Side-chain swaps in a nanobody against a Hymenobacter winged helix-turn-helix protein

The starting design is a nanobody that sits across loops and adjoining helices of a winged helix-turn-helix DNA-binding protein from Hymenobacter, using its framework as well as its three CDR loops. All structures and binding effects described here are computed predictions, not measurements.

Target sequence: MQPIETTATPADLRLLLPHGAIADIARNLKMSHTAVSKALQKARPAHPAVAEAIRLIKEAGSQAVLHDLNLLNQ

Starting nanobody: QVQLQESGGGVVGPGGSLRLACAFSGRTSNIVNHAWFRQTPGEERDFVAAIEVALGIISYGDFVEGRFTITRDNAKNTVNLQMNFLKPEDTADYYCAAFTEESSGGMYVYWGQGTQVTVSS

Here is the predicted structure of the unmutated complex.
Amino acid sequence: MQPIETTATPADLRLLLPHGAIADIARNLKMSHTAVSKALQKARPAHPAVAEAIRLIKEAGSQAVLHDLNLLNQ
Amino acid sequence: QVQLQESGGGVVGPGGSLRLACAFSGRTSNIVNHAWFRQTPGEERDFVAAIEVALGIISYGDFVEGRFTITRDNAKNTVNLQMNFLKPEDTADYYCAAFTEESSGGMYVYWGQGTQVTVSS
């Protein structure tokens, strides 16, 4: 089991995203992949692509914690 | 179902001001962000400003340079864009958008039809 650790900097949200997330964000917000990628690079907190990316990162982290708790109850 | 209607566009000289309004209605309780984008023919929509609903966090595009202010009026169900010191480069169609959080956990976007801003001498 690998440690839960990331080396990504705060300015590079793209490294924290689940696979396919940029394409999903682009489709859902009707933006190009390039426009989403640039928005995430700039990391403006109220930008809708950034807000959605942060939500996806938090959701993935919460699911990982819940999974670990379920293992402990076994 | 969120409905959006922009207003306040028009023609103004350089250095002038305009106030855009975006009226939103329908199922508005799920809205988590409001934004303004702008578009010129042949270009992608460019980010102007956004406000996050729960905490009121605001972001602007680089070209705004302190000239525009986004506000949300909960009582009137509007999001406004005050645009000061307008430049010819600000000429575009301005679109408001509302972003909803769905029960499935995804975000969905609703776009207005746009309002034209023209800055010319």

Numbering runs sequentially along each chain, not by an antibody scheme, and residues are the binder's unless assigned to the target. Asn33 and Ser59 hydrogen bond to the backbone of target Ala46, while Phe47, Ala50, Ile57 and Ser59 lie against the target's Arg44 to His47 loop. Asp62 forms salt bridges with target Lys42 and Arg44. Phe37 and Phe99 cover target Pro48, and Phe99, Met107 and Val109 gather around target Leu29. Each round modifies the best design so far, called the parent, and is compared with it.

In round 1, arginine in place of Ser59 appears to leave the modelled binder far worse at binding. The CDR2 serine fits against target Arg44 and Ala46, whereas the variant cannot be placed reliably. A long, positive side chain probably crowds this loop and repels target Arg44.

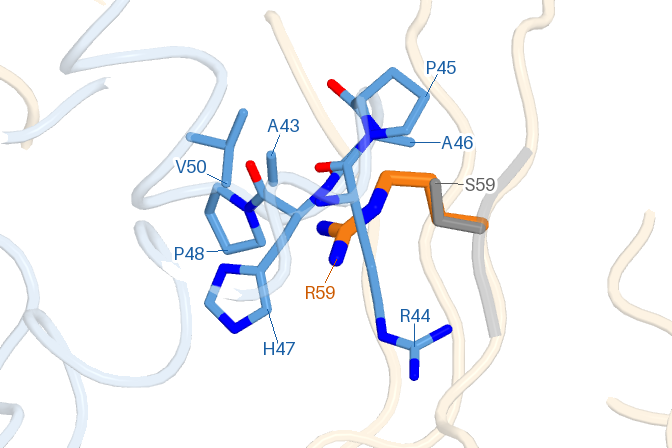
Arginine (orange) in place of Ser59 (gray), overlaid on the parent's pose, with target residues including Arg44 and Ala46 (blue). These views use one predicted model apiece and draw its polar contacts as dashes; a bond that most other predictions lack is treated as absent in the text.

With isoleucine in place of Phe99 and serine in place of Glu102, the predicted verdict in round 2 is improvement. In CDR3, Ile99 keeps the contact with target Pro48 but gives up target Leu29, and neither residue at 102 makes a lasting contact. Phe37 gains target Met31, and Arg45 replaces Val109 against target Lys30 despite their like charges. The smaller side chain may let the framework settle differently, but neither swap is isolated. Both are carried forward.

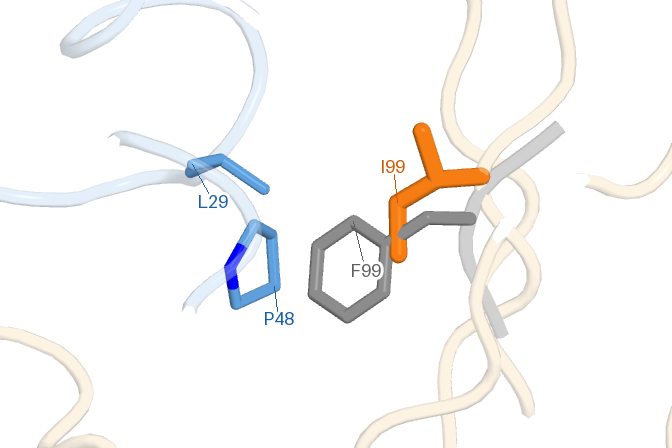
Isoleucine in place of Phe99, with target Leu29 and Pro48.

For leucine in place of Ser104 and arginine in place of Gly106 in round 3, predicted binding is lower. Position 104 stays free of the target, position 106 loses its faint contact with target Arg55, and the newly gained framework contacts disappear. Repulsion between the arginines or a reshaped CDR3 could contribute.

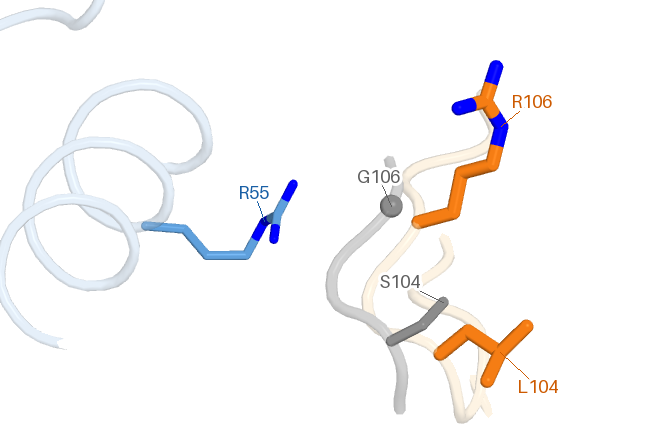
Leucine and arginine in place of Ser104 and Gly106, with target Arg55.

In round 4, aspartate in place of Ala35 and proline in place of Val109 appear to weaken modelled binding greatly. Ala35 grazes target Pro48 and Val109 rests on target Asn28, but the variant has no dependable placement. A charge beside a nonpolar patch or a constrained CDR3 backbone could be responsible.

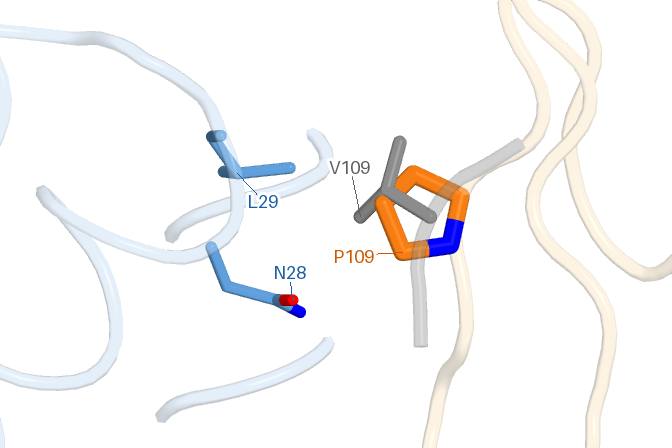
Proline in place of Val109, with target Asn28 and Leu29.

If threonine stands in place of Gly106, as in round 5, the prediction is severe impairment. The glycine's light touch on target Arg55 goes, as do the Glu44 hydrogen bond to target Ser32 and the Glu101 contact with target Arg55. Met107 shifts from target Asn28 to target Arg55, and new framework contacts do not compensate. Glycine may permit a loop shape that a branched residue resists.

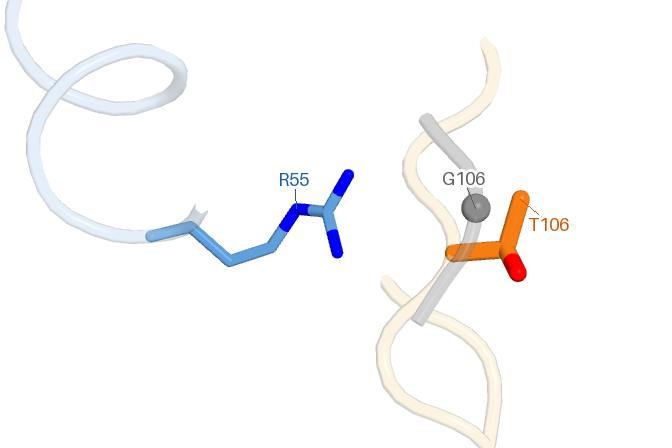
Threonine in place of Gly106, with target Arg55.

For serine in place of Gly105 and asparagine in place of Met107 in round 6, computed binding is lower. The backbone hydrogen bond from 105 to target Arg55 is lost, along with the methionine's packing against target Asn28, Leu29 and Glu52. Short, polar asparagine seems a poor substitute on this partly nonpolar surface.

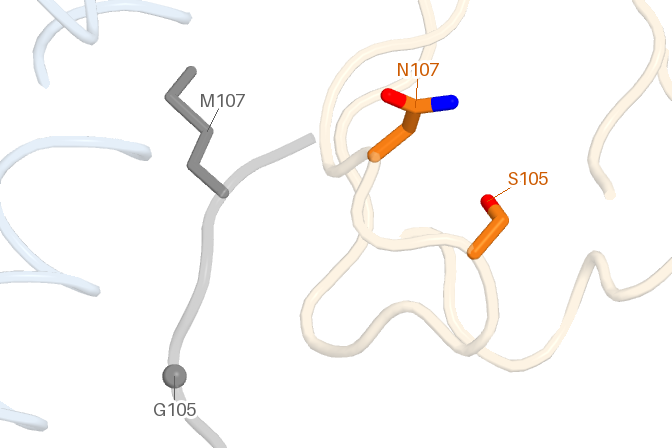
Serine and asparagine in place of Gly105 and Met107, with the parent overlaid on the variant's pose.

In round 7, phenylalanine in place of Ser59 leaves the binder much worse at binding in the model. The serine's hydrogen bond to target Ala46 is unavailable to a phenyl ring, and no convincing complex emerges. Since neutral phenylalanine fares like arginine, bulk is a likely shared problem.

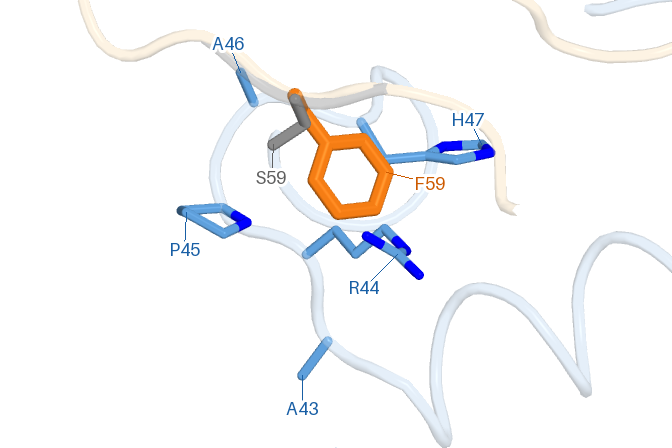
Phenylalanine in place of Ser59, overlaid on the parent's pose, with target Ala43 to His47.

With proline in place of Gly105, the expected verdict in round 8 is impairment. Proline only brushes target Arg55 and Glu59, without the glycine's backbone hydrogen bond to the former. The bond from Ser59 to target Ala46 also goes, suggesting that a stiffer CDR3 disturbs the wider fit.

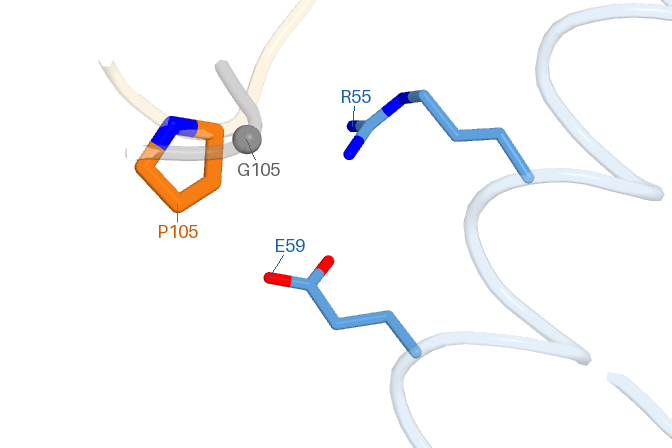
Proline in place of Gly105, with target Arg55 and Glu59.

For serine alone in place of Gly105 in round 9, predicted binding is about steady, and the parent is retained. The hydrogen bond to target Arg55 again disappears, so it seems dispensable. This points to the Met107 swap as the main cost in round 6.

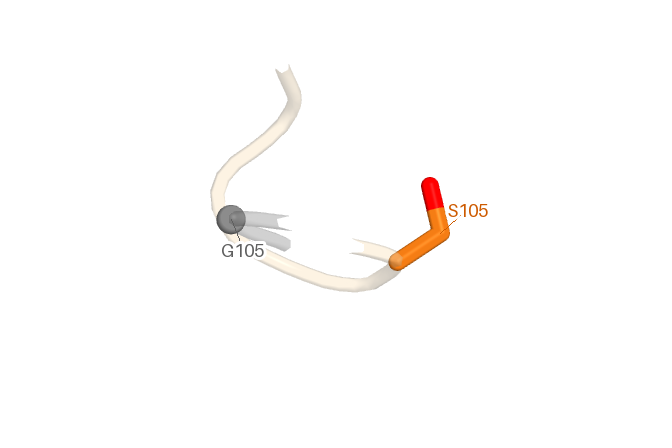
Serine in place of Gly105, with the parent overlaid on the variant's pose.

In round 10, glutamine in place of Glu52 and asparagine in place of Gly106 appear to make modelled binding far worse. The original residues only skim target Ala46 and Arg55, respectively, yet the variant finds no reliable position. Such slight contacts do not explain the loss, although a need for glycine at 106 would fit.

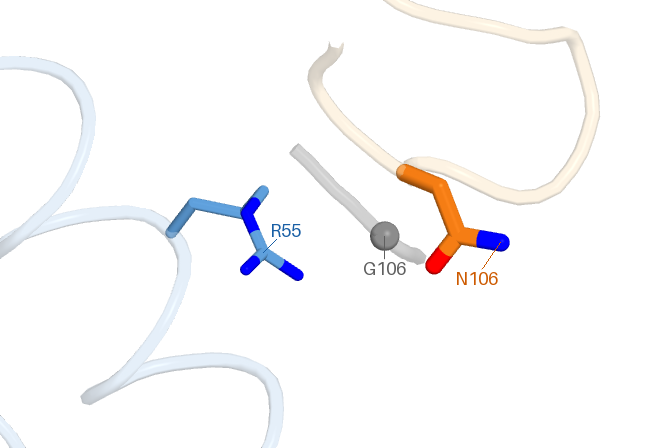
Asparagine in place of Gly106, with target Arg55.

When round 11 puts valine in place of Ile99 and proline in place of Gly106, the prediction is impairment. Valine still meets target Pro48, and proline grazes target Glu52 and Arg55. However, Arg45, Glu101 and Met107 lose their packing against target Lys30, Arg55 and Asn28, respectively. Either swap could loosen the fit.

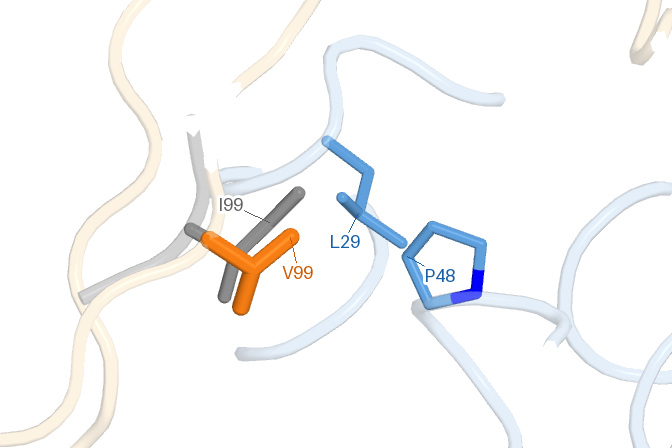
Valine in place of Ile99, with target Leu29 and Pro48.

For aspartate in place of Ser59 in round 12, predicted binding is higher. Aspartate stays against target Arg44 and Ala46, trading the hydrogen bond to the alanine's backbone for a salt bridge with the arginine. A compact, negative side chain appears to suit this positive site. Elsewhere, Arg45 gains a backbone hydrogen bond with target Lys30, while Glu44 loses its bond to target Ser32. This variant becomes the parent.

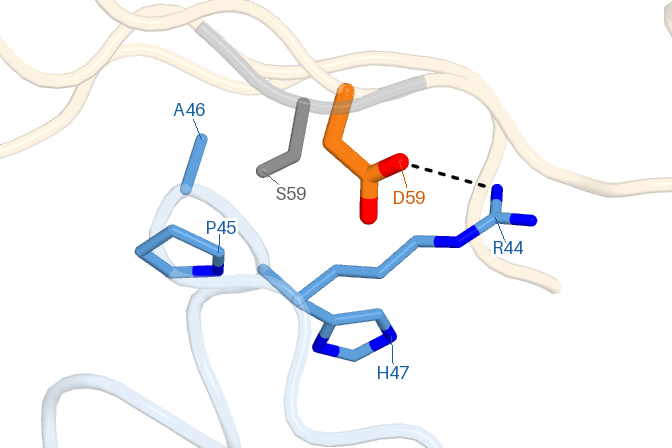
Aspartate in place of Ser59, with target Arg44 to His47.

In round 13, serine in place of Asp59 and isoleucine in place of Met107 leave computed binding far weaker. The swaps remove the salt bridge to target Arg44 and a methionine now lying against target Glu52 and Arg55, and no trustworthy arrangement results. Because Ser59 supports a complex in the previous parent, branched isoleucine probably adds damage of its own.

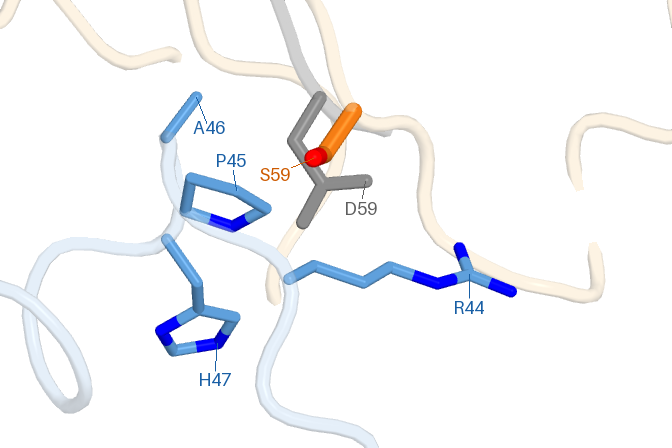
Serine in place of Asp59, with target Arg44 to His47.

With serine in place of Asp59 and valine in place of Gly106, the predicted verdict in round 14 is severe impairment. Serine keeps the packing against target Arg44 and Ala46 but lacks the salt bridge, and Arg45 again brings its charge near target Lys30. Valine, like glycine, hardly reaches target Arg55, so any cost there may lie in loop shape.

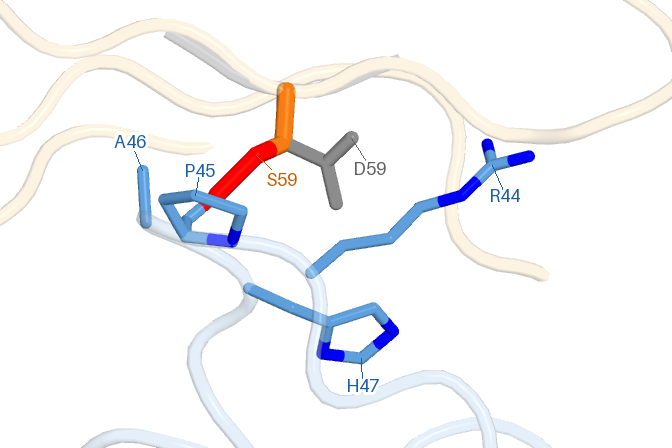
Serine in place of Asp59, beside target Arg44, Pro45, Ala46 and His47.

For isoleucine in place of Asn33 and phenylalanine in place of Glu52 in round 15, expected binding is far lower. In the parent, Asn33 of CDR1 hydrogen bonds to target Ala46 and Glu52 of CDR2 leans on it. The variant's placement is uncertain, plausibly because the swaps remove that bond and add bulk beside the loop.

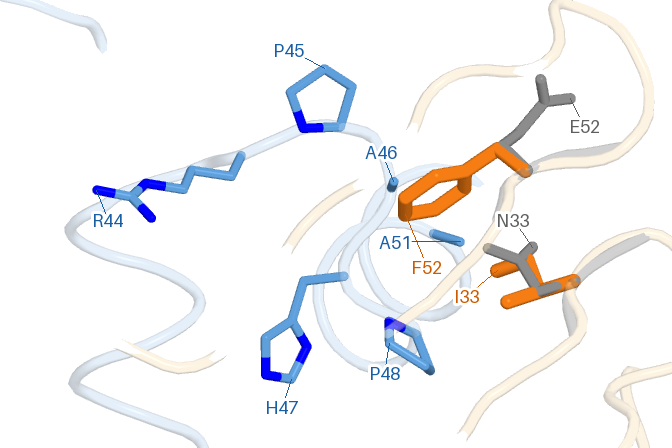
Isoleucine and phenylalanine in place of Asn33 and Glu52, overlaid on the parent's pose, with target Arg44 to Pro48 and Ala51.

In round 16, phenylalanine in place of Ile57 and histidine in place of Asp59 appear to leave modelled binding much worse. Ile57 covers target Pro45 and Ala46, and Asp59 pairs with target Arg44, whereas the variant yields no credible complex. Histidine fits the pattern of bulk being unwelcome at 59, though Phe57 may contribute.

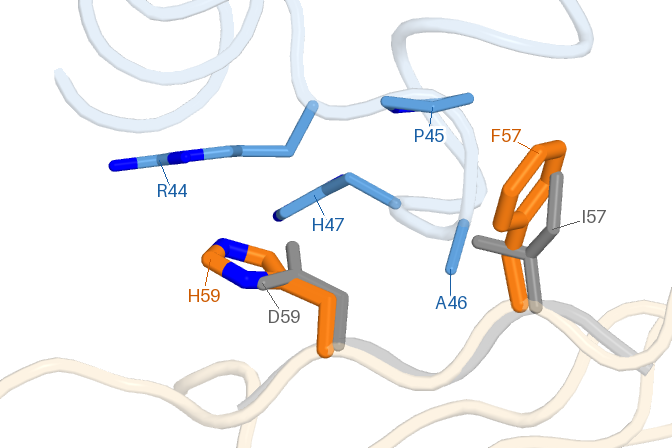
Phenylalanine and histidine in place of Ile57 and Asp59, with target Arg44 to His47.

If leucine stands in place of Val109, as in round 17, the prediction is impairment. Valine touches target Asn28 and Leu29, but leucine keeps only the latter, and Met107 loses target Glu52. Both side chains are nonpolar, so shape probably matters here.

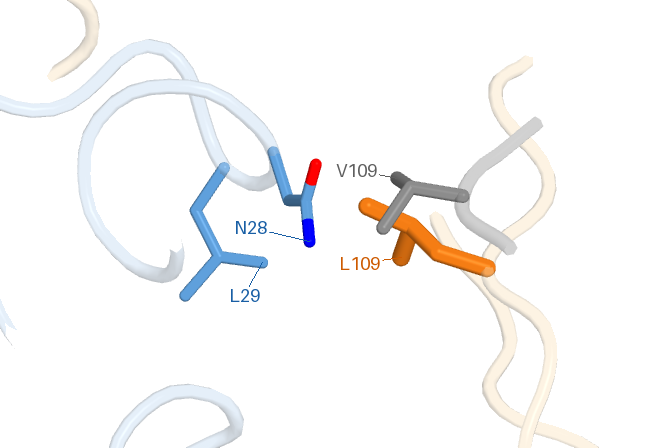
Leucine in place of Val109, with target Asn28 and Leu29.

For aspartate in place of Val32 and leucine in place of Glu101 in round 18, predicted binding is higher. Neither residue at 32 engages the target consistently. Whereas Glu101 lies against target Arg55, leucine rests on target Ala51 and Glu52. The Ser102 backbone now hydrogen bonds to target Arg55, and Met107 gains target Leu29 and Pro48. Leucine may suit this helix face by offering nonpolar surface without negative charge, but the swaps are not tested separately. Both are kept.

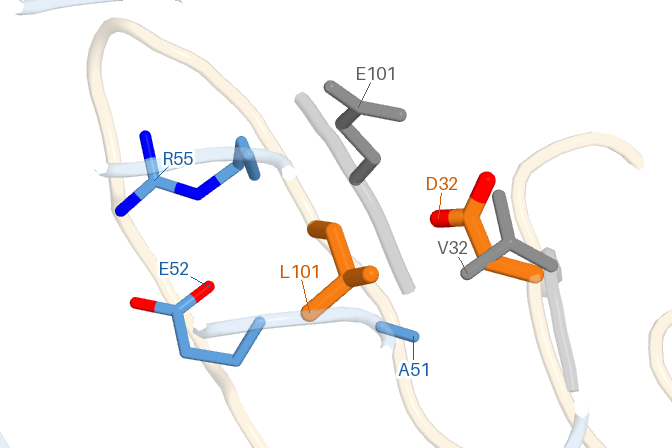
Aspartate and leucine in place of Val32 and Glu101, with target Ala51, Glu52 and Arg55.

This variant is the best overall. It carries Asp32, Asp59, Ile99, Leu101 and Ser102, has a confidently modelled interface, and is predicted to bind far better than the starting design.

Final nanobody: QVQLQESGGGVVGPGGSLRLACAFSGRTSNIDNHAWFRQTPGEERDFVAAIEVALGIIDYGDFVEGRFTITRDNAKNTVNLQMNFLKPEDTADYYCAAITLSSSGGMYVYWGQGTQVTVSS

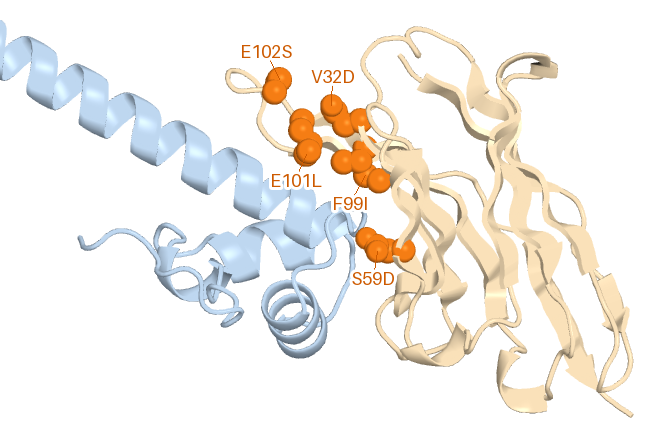
The whole final complex, with the target pale blue, the binder pale orange and side chains that differ from the start as orange spheres.

At the target's Arg44 to His47 loop, the predictions favor compact polar and acidic partners. Asp59 pairs with target Arg44 and, in the final complex, also hydrogen bonds to the backbone of target Ala46 and His47. Asn33 adds a hydrogen bond, Ile57 nonpolar cover, and Asp62 a salt bridge to nearby target Lys42. Across target Leu29, Pro48 and Ala51, they favor well-fitted nonpolar side chains: framework Phe37, Phe47 and Trp111, flexible Met107 with small Val109 nearby, and Ile99 and Leu101, each of which arrives with a companion swap. They favor keeping glycine at 106 and tolerate serine at 105. They disfavor bulky or positive residues at 59, proline at 105, asparagine or isoleucine at 107, and leucine at 109.